The binder covered a stretch of β-sheet and an adjoining tryptophan-bearing loop on its target, immunity protein 53 of a polymorphic toxin system. All structures and outcomes described here were computed, and none was verified by experiment.

Target sequence: MLTNKPLRGYWCECWTEDLSDGMQWPALRASFDAYSAPQADRWVAVTLRTISPALDPDASDQAWAWLYQGRITTRQALMRAEPCAVTVAQDQTRITWTIRPVLFLPLAHRQGPELPPCTQEFKPGTPHASD

Starting nanobody (VHH) sequence: QVQLQESGGGLVQAGGSLRLSCAASGSTSSINIMGWYRQAPGKEREFVAGITRFGVPFYADSVKGRFTISRDNDTVYLQMNSLKPEDTAVYYCAARSQNLVNPGSTKDYWGQGTQVTVSS

A model of the two together, with the target as the first chain:
């Protein structure tokens, strides 16, 4: 009965801000449960590459600066259990990816190969969405 | 059903500080972000600061470096330093419950507001 043992990992989120509309909340666009620093920074990298064709030259430079160099620094910080954020801004839109070290609690009595989706206030492991 | 209760507003001299609090009660488990909006007389309501359930803060550019948002469970705090007369407004606590699977079920909750007045 080892259902209460926490699992070290990283909670990842993607948020957007519409700076043209001061009444709009920052909006949560995606989340991802990672169980290693490479999984976490890869999720951000895949998301950045997905949007990169729509970026203007300045925002594209920001994205590729992180992809080629900032990603290495991010991984090193995550290995030290430090939270990280990556931001790209274009016009009136700002996109922020956050990665935070966390302890996940697996669902009690669900330690098999099947991982149920997180539905409430807890986030049990979600299958890797990319690839 | 979520209820938000603000406190901490008042009158302060320019350059001074205030700390606002907002306690959430009810069905709070679905709230993704809590924070503050403000509305000055004759102006549109505007976002000030928000903090996610995991402690990630967001700030309007006009308050960055002067305001700090924090949270302890279902209570959110806004520390306002270096206050200016243009910060005078009614400050509203707000919360959003958002569902990535069903975006149409997004709900926003609002407090009653607390007056902040910064005299020059």
């Amino acid at each position: 009965m080892l259902t209460n043992k926490p699992l070290r990992g990283y909670w990842c989120e993607c948020w957007t801000e519409d700076l043209s509309d001061g009444m709009q909340w920052p909006a949560l666009r995606a989340s991802f449960d990672a169980y290693s620093a490479p999984q976490a920074d890869r999720w951000v990298a895949v998301t950045l590459r997905t949007i990169s064709p729509a970026l203007d030259p300045d925002a594209s430079d920001q994205a590729w600066a992180w992809l080629y160099q900032g990603r290495i620094t991010t991984r090193q910080a995550l290995m030290r259990a430090e939270p990280c954020a990556v931001t790209v801004a274009q016009d009136q839109t700002r996109i922020t990816w956050t990665i935070r070290p966390v302890l996940f609690l697996p669902l009690a009595h669900r330690q098999g190969p099947e991982l149920p989706p997180c539905t409430q206030e807890f986030k049990p492991g979600t299958p890797h969405a990319s690839d | 059903q979520v209820q938000l209760q603000e406190s901490g507003g008042g009158l302060v001299q320019a350059g001074g500080s205030l700390r606002l609090s907002c306690a959430a009660s009810g069905s709070t488990s679905s709230i993704n972000i809590m924070g503050w909006y403000r509305q000055a007389p004759g102006k549109e309501r505007e976002f000030v600061a928000g903090i996610t359930r995991f402690g990630v803060p967001f700030y309007a550019d006009s308050v960055k470096g002067r305001f700090t948002i924090s949270r302890d469970n279902d209570t959110v705090y806004l520390q306002m330093n270096s206050l200016k007369p243009e910060d005078t407004a009614v400050y509203y606590c707000a919360a959003r419950s958002q569902n990535l699977v069903n975006p149409g079920s997004t709900k926003d909750y609002w407090g009653q507001g607390t007056q902040v007045t910064v005299s020059s």

Residues were numbered sequentially along each chain, without an antibody numbering scheme. In the starting complex, the binder's framework residues Y37 and F47 held the target loop around W25, CDR2 lay across the sheet near target W11, W15 and T98, and CDR3 reached target L28 to A30. Each candidate was made from, and compared with, the best design so far, termed the reference.

The binder bearing T52→A in CDR2 and L100→T in CDR3 was predicted to underperform the reference. A52 still touched target W15, but T100 reached only target L28, whereas leucine had also covered R29 and A30. The loss of nonpolar contact offered a plausible cause, although the mutations were not tested separately.

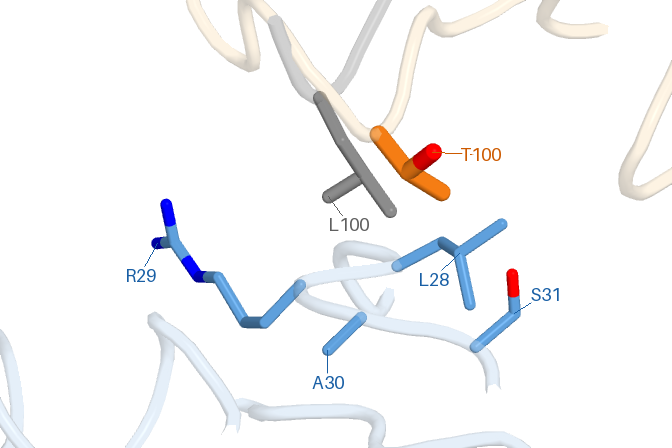
Binder L100→T beside target L28, R29, A30 and S31, with the old side chain in gray, the new one in orange and target residues in blue. In every panel, a dashed line is a polar contact in that particular model; some don't hold up in repeat predictions, and the text doesn't count them.

The variant with G35→M in CDR1 and F58→L in CDR2 was dropped, as its modelled binding was far worse. It could not be placed reliably on the target. In the reference, binder G35 had grazed target W25 and binder F58 had rested against target W15, E17 and P26, so crowding by methionine, loss of the aromatic ring or both may have been responsible.

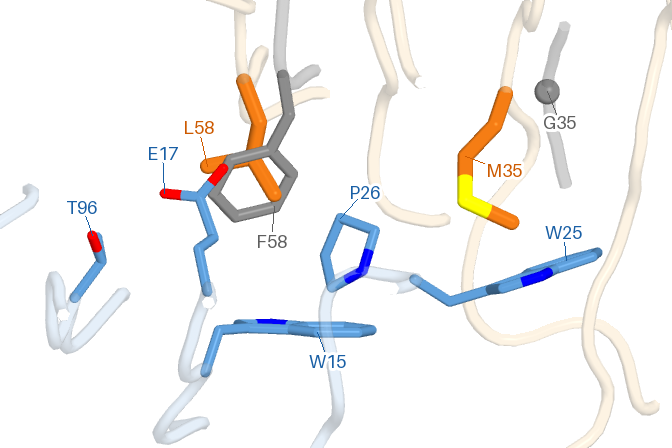
Binder F58→L and G35→M with target W15, E17, W25 and P26.

When the binder underwent G50→A in CDR2 and L100→F, its complex was predicted to form less readily. A50, like the glycine, only brushed target W25. F100 kept contact with target R29 and A30 but lost L28, suggesting that a rigid ring followed this strand less well than leucine did.

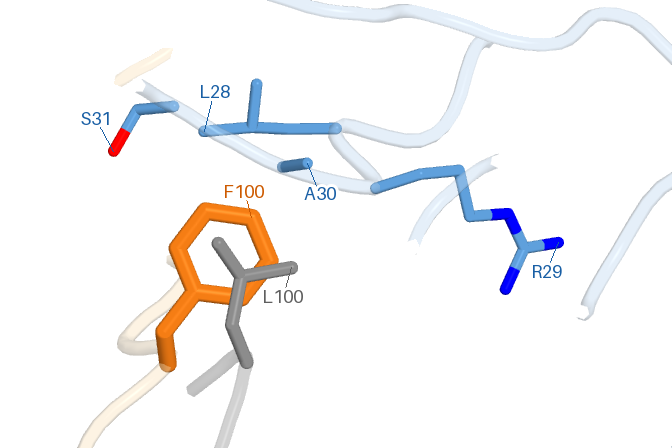
Binder L100→F beside target L28, R29, A30 and S31.

As a result of R53→S and F54→Y in CDR2, predicted affinity was essentially neither gained nor lost, and the reference was retained. Neither residue at binder position 53 touched the target consistently. Y54 lay against target W11, E13 and R100 as phenylalanine had, though without the backbone hydrogen bond to R100.

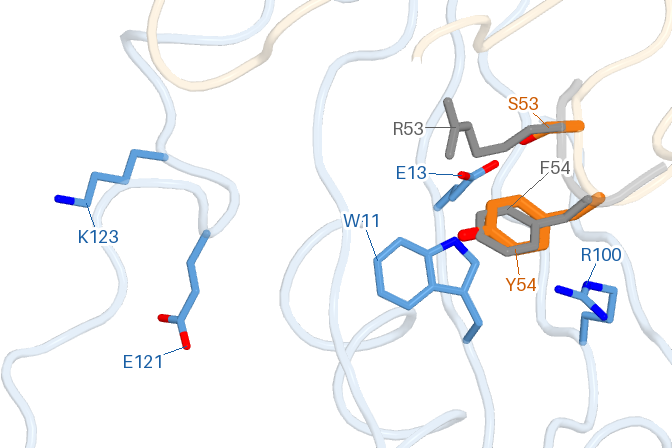
Binder F54→Y and R53→S near target W11, E13 and R100.

When introduced together, R53→H and the CDR3 mutation R96→F severely impaired predicted binding. No dependable pose emerged, so the new contacts were unknown. Binder R96 had lain against target W25 while binder R53 had lacked a stable partner, which made position 96 the likelier, though unproven, source of the loss.

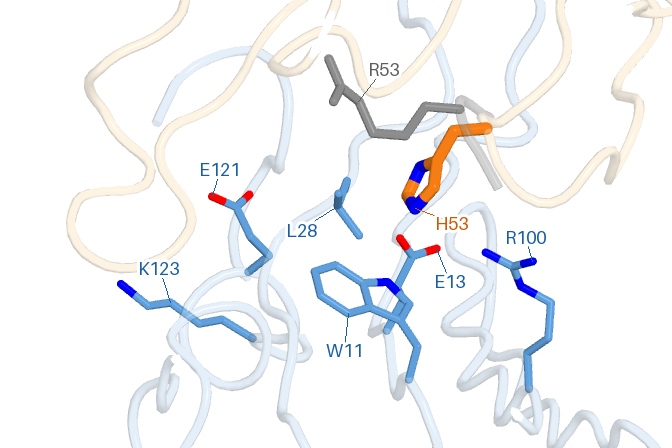
Binder R53→H near target W11, E13, L28 and R100.

The candidate bearing V56→I and F58→L in CDR2 was computed to fall far short of the reference. Binder V56 had touched target T98, but the variant's placement was too uncertain to show what isoleucine did. This candidate shared F58→L with an earlier large loss, hinting that leucine could not replace the flat ring beside target W15 and P26.

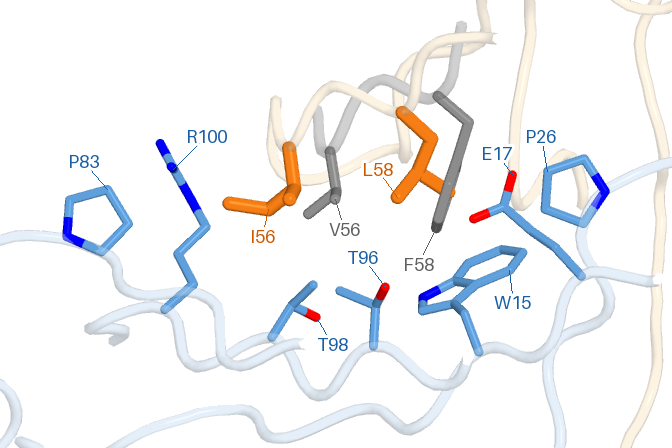
Binder F58→L and V56→I with target W15, E17, P26 and T98.

The R96→Y variant was discarded, with far weaker predicted binding. Tyrosine still met target W25, and binder E46 even gained a contact with target G22, so the contacts did not explain the result. This single mutation nevertheless suggested that an aromatic ring was a poor substitute for the flexible, charged arginine.

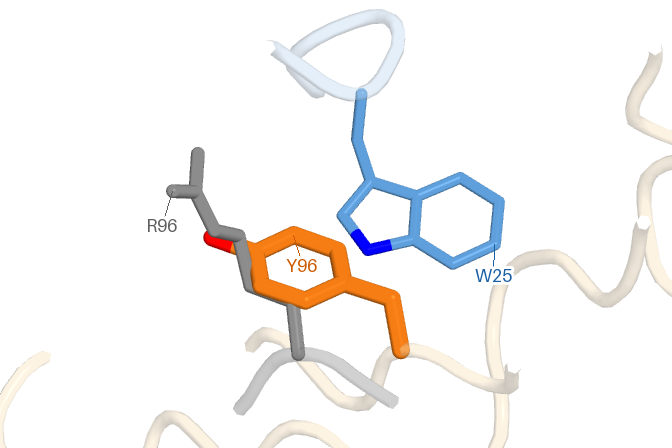
Binder R96→Y beside target W25.

With F54→Y and V56→L, the complex was expected to form more readily, and this candidate became the reference. Y54 preserved the contacts of phenylalanine, including the backbone hydrogen bond to target R100. Where valine had touched only target T98, L56 also reached target W15 and T96. Wider coverage of the sheet by a longer hydrophobic side chain was a reasonable explanation, although a contribution from tyrosine could not be excluded.

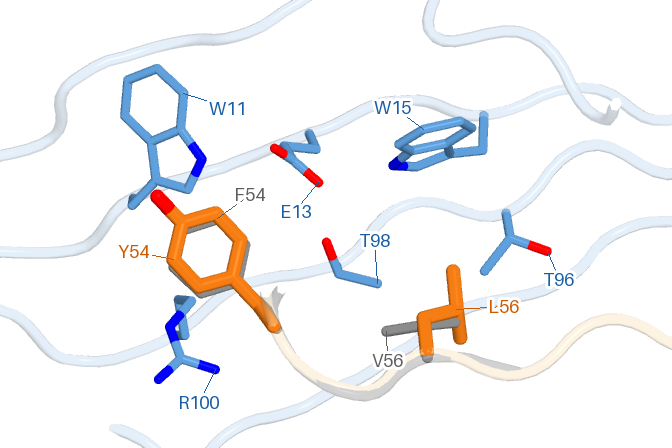
Binder F54→Y and V56→L with target W11, E13, W15, T96, T98 and R100, the old binder superposed on the new pose.

Following Y54→Q and the CDR3 mutation V101→A, predicted affinity rose, and both were carried forward. Q54 retained the packing against target W11, E13 and R100 and the backbone hydrogen bond to R100, while adding hydrogen bonds to target T98 and the backbone of W11. The pose shifted, and binder R53 came to rest on target W11. Binder position 101 had no lasting contact before or after. The glutamine amide, which can both donate and accept hydrogen bonds, probably suited this partly polar site, but its effect was not isolated.

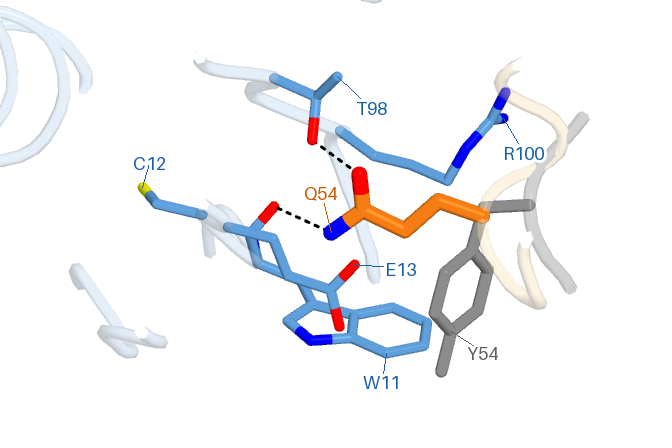
Binder Y54→Q among target W11, C12, E13, T98 and R100.

When introduced into CDR3 of this new reference, R96→W and D108→W greatly impaired modelled binding. Binder R96 had rested on target W25 and binder D108 had only skimmed it, and the variant yielded no trustworthy pose. Two bulky indole rings may have overcrowded the site. Although the mutations could not be separated, the result agreed with the losses that accompanied phenylalanine and tyrosine at position 96.

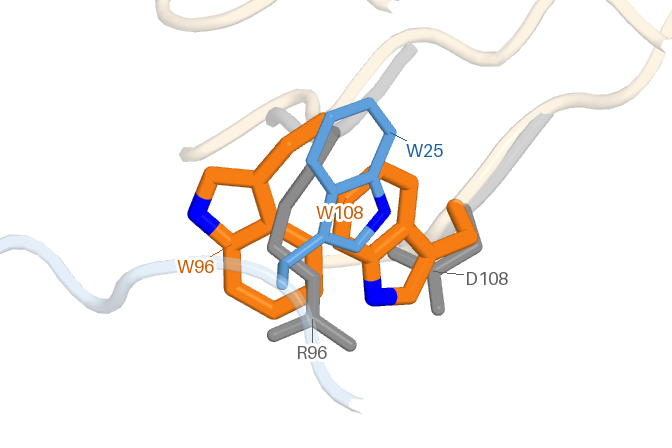
Binder D108→W and R96→W beside target W25, the variant superposed on the earlier design's pose.

The binder bearing Q54→Y and L100→V was predicted to perform worse than the reference. Tyrosine gave up the hydrogen bonds to target W11 and T98, the pose moved, and binder R53 left target W11. The shorter V100 touched target L28, R29 and A30 but missed S31, which leucine reached in the reference. Either loss could have mattered.

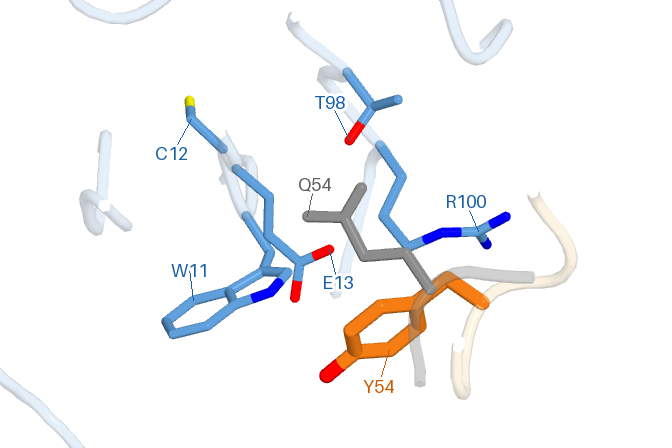
Binder Q54→Y among target W11, C12, E13, T98 and R100.

The variant with Q54→Y and the CDR3 mutation G104→P was set aside, with weaker computed binding. Neither glycine nor proline at binder position 104 made a persistent contact. Y54 still lay against target W11, E13 and R100 but kept none of the hydrogen bonds made by Q54, and binder R53 parted from target W11 as the pose changed. The missing polar interactions were the most evident explanation, though proline may also have altered the shape of the loop.

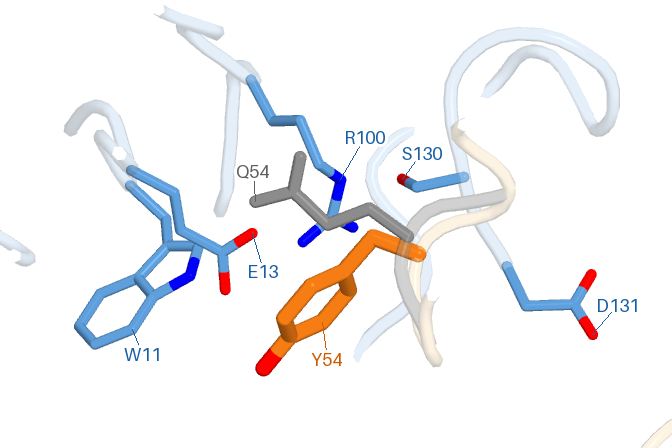
Binder Q54→Y near target W11, E13 and R100, the old binder superposed on the new pose.

When the binder underwent Q54→Y and L56→V, its complex was expected to form less readily. Position 54 again lost its hydrogen bonds, and valine touched only target T98, no longer reaching W15 or T96. In the altered pose, binder N32 left target W15 and binder R53 left target W11. A salt bridge gained between binder D61 and target R94 apparently did not compensate for the thinner coverage of the sheet.

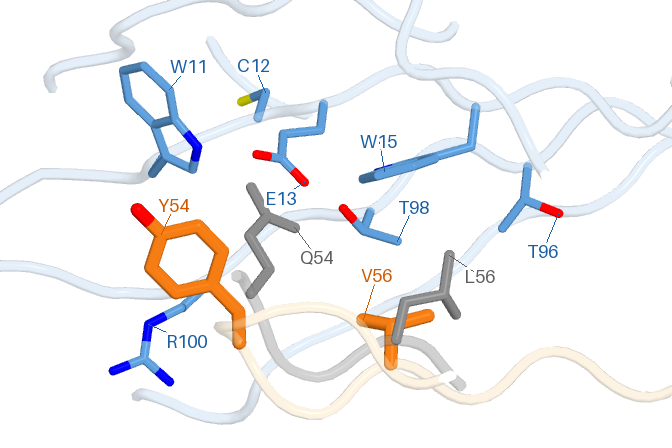
Binder Q54→Y and L56→V with target W11, E13, W15, T96, T98 and R100.

As a result of Q54→Y and D108→W, much predicted affinity was lost. W108 lay against target W25, which aspartate had scarcely reached, and binder R96 gained a hydrogen bond to the backbone of target P26. However, the pose shifted, and binder Y37 lost its hydrogen bond to the backbone of target W25. The bonds from position 54 to target W11 and T98 also disappeared, as did the contact of binder R53. The loss exceeded those of the preceding Q54→Y candidates, suggesting that tryptophan disturbed the framework's hold on the target loop despite adding a contact of its own.

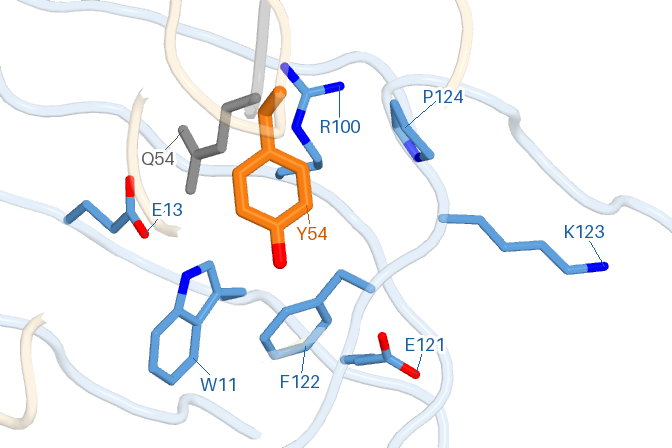
Binder Q54→Y near target W11, E13, R100 and K123.

When introduced alone, L56→F improved predicted binding, and this candidate became the reference. Phenylalanine kept the contacts with target T96 and T98 and exchanged target W15 for A85, while binder D61 formed a salt bridge with target R94. Alanine and threonine present small, methyl-bearing side chains, and a broad ring plausibly covered this low patch of the sheet better than leucine did.

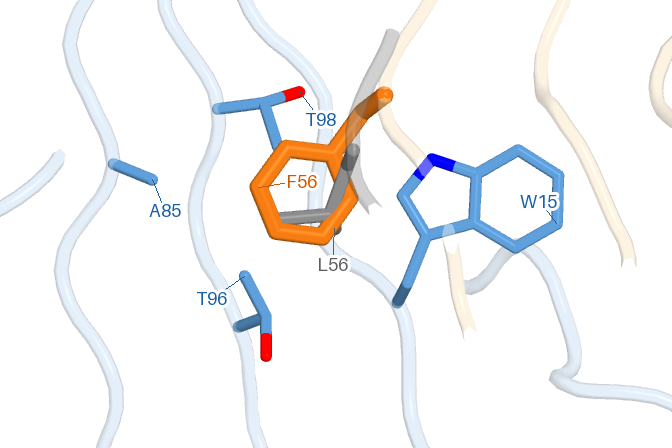
Binder L56→F with target W15, A85, T96 and T98.

The binder bearing F58→E was computed to underperform the reference by a wide margin. Its position on the target could not be established. Glutamate removed the ring that had lain against target W15, E17 and P26, and would presumably have brought a negative charge close to E17. Since both candidates with uncharged leucine here had also fared badly, loss of the aromatic surface was the likely common cause, with repulsion a possible further penalty.

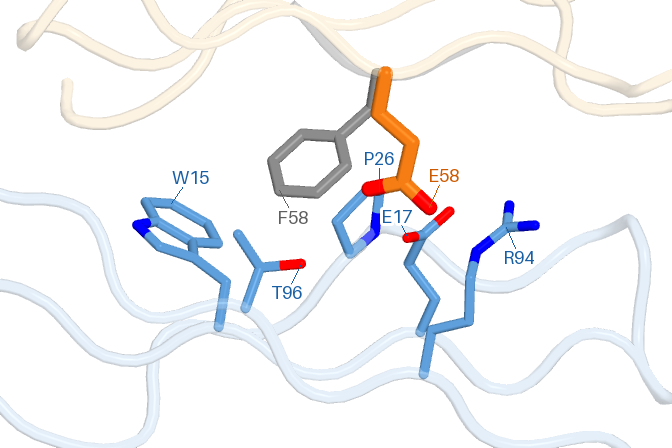
Binder F58→E with target W15, E17, P26, R94 and T96, the variant superposed on the earlier design's pose.

The variant with Q54→F and F56→V was rejected, its modelled binding being far worse. Both mutations restored starting residues. F54 retained the packing and the backbone hydrogen bond to target R100 but could not replace the glutamine's bonds to target W11 and T98. V56 withdrew from target A85 and T96, and binder R53 lost target W11. Because binder A101 was still present, the result pointed to the CDR2 pair as the main source of the accumulated gain.

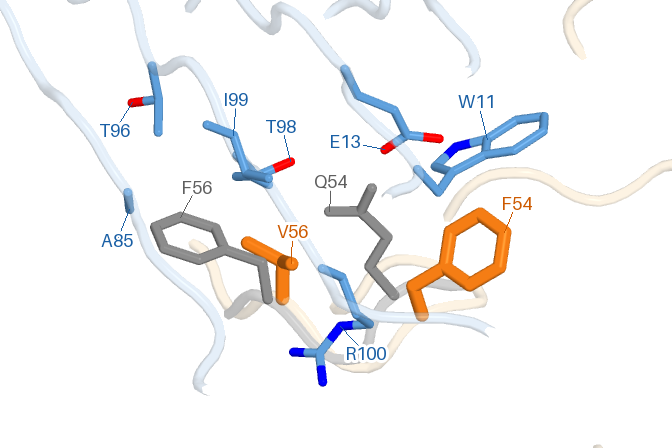
Binder Q54→F and F56→V with target W11, E13, A85, T96, T98 and R100.

The best design overall differed from the start by F54→Q, V56→F and V101→A. It was predicted to bind far better than the starting nanobody, and its interface was modelled with confidence.

Final sequence: QVQLQESGGGLVQAGGSLRLSCAASGSTSSINIMGWYRQAPGKEREFVAGITRQGFPFYADSVKGRFTISRDNDTVYLQMNSLKPEDTAVYYCAARSQNLANPGSTKDYWGQGTQVTVSS

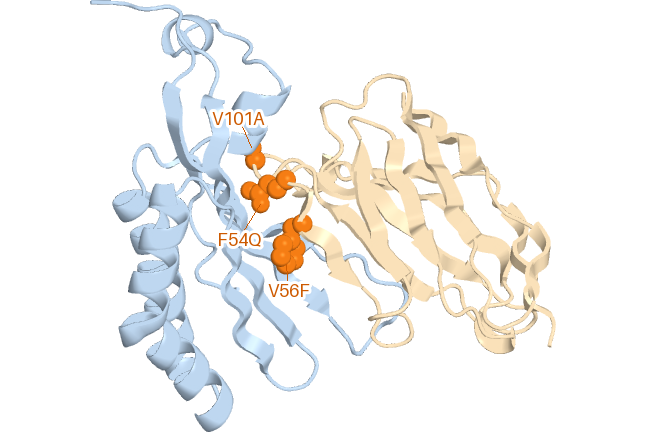
The whole final complex, with the target in pale blue, the binder in pale orange and the side chains that differ from the start as orange spheres.

Taken together, the predictions favored a binder whose CDR2 combined hydrogen bonding with aromatic coverage of the sheet. This meant glutamine at position 54 to bond with target T98 and the W11 backbone, phenylalanine at 56 over target A85, T96 and T98, and phenylalanine at 58 against target W15, E17 and P26. In CDR3 they favored the flexible arginine at 96 beside target W25 and leucine at 100 along target L28 to S31. Binder Y37 and F47 anchored the target loop, although neither was varied. The clearest changes to avoid were an aromatic ring at 96 and an acid at 58. On the evidence of paired mutations, the predictions also disfavored leucine at 58, a ring in place of Q54, valine at 56, smaller or aromatic replacements for L100, and added bulk at binder positions 35 and 108 near target W25.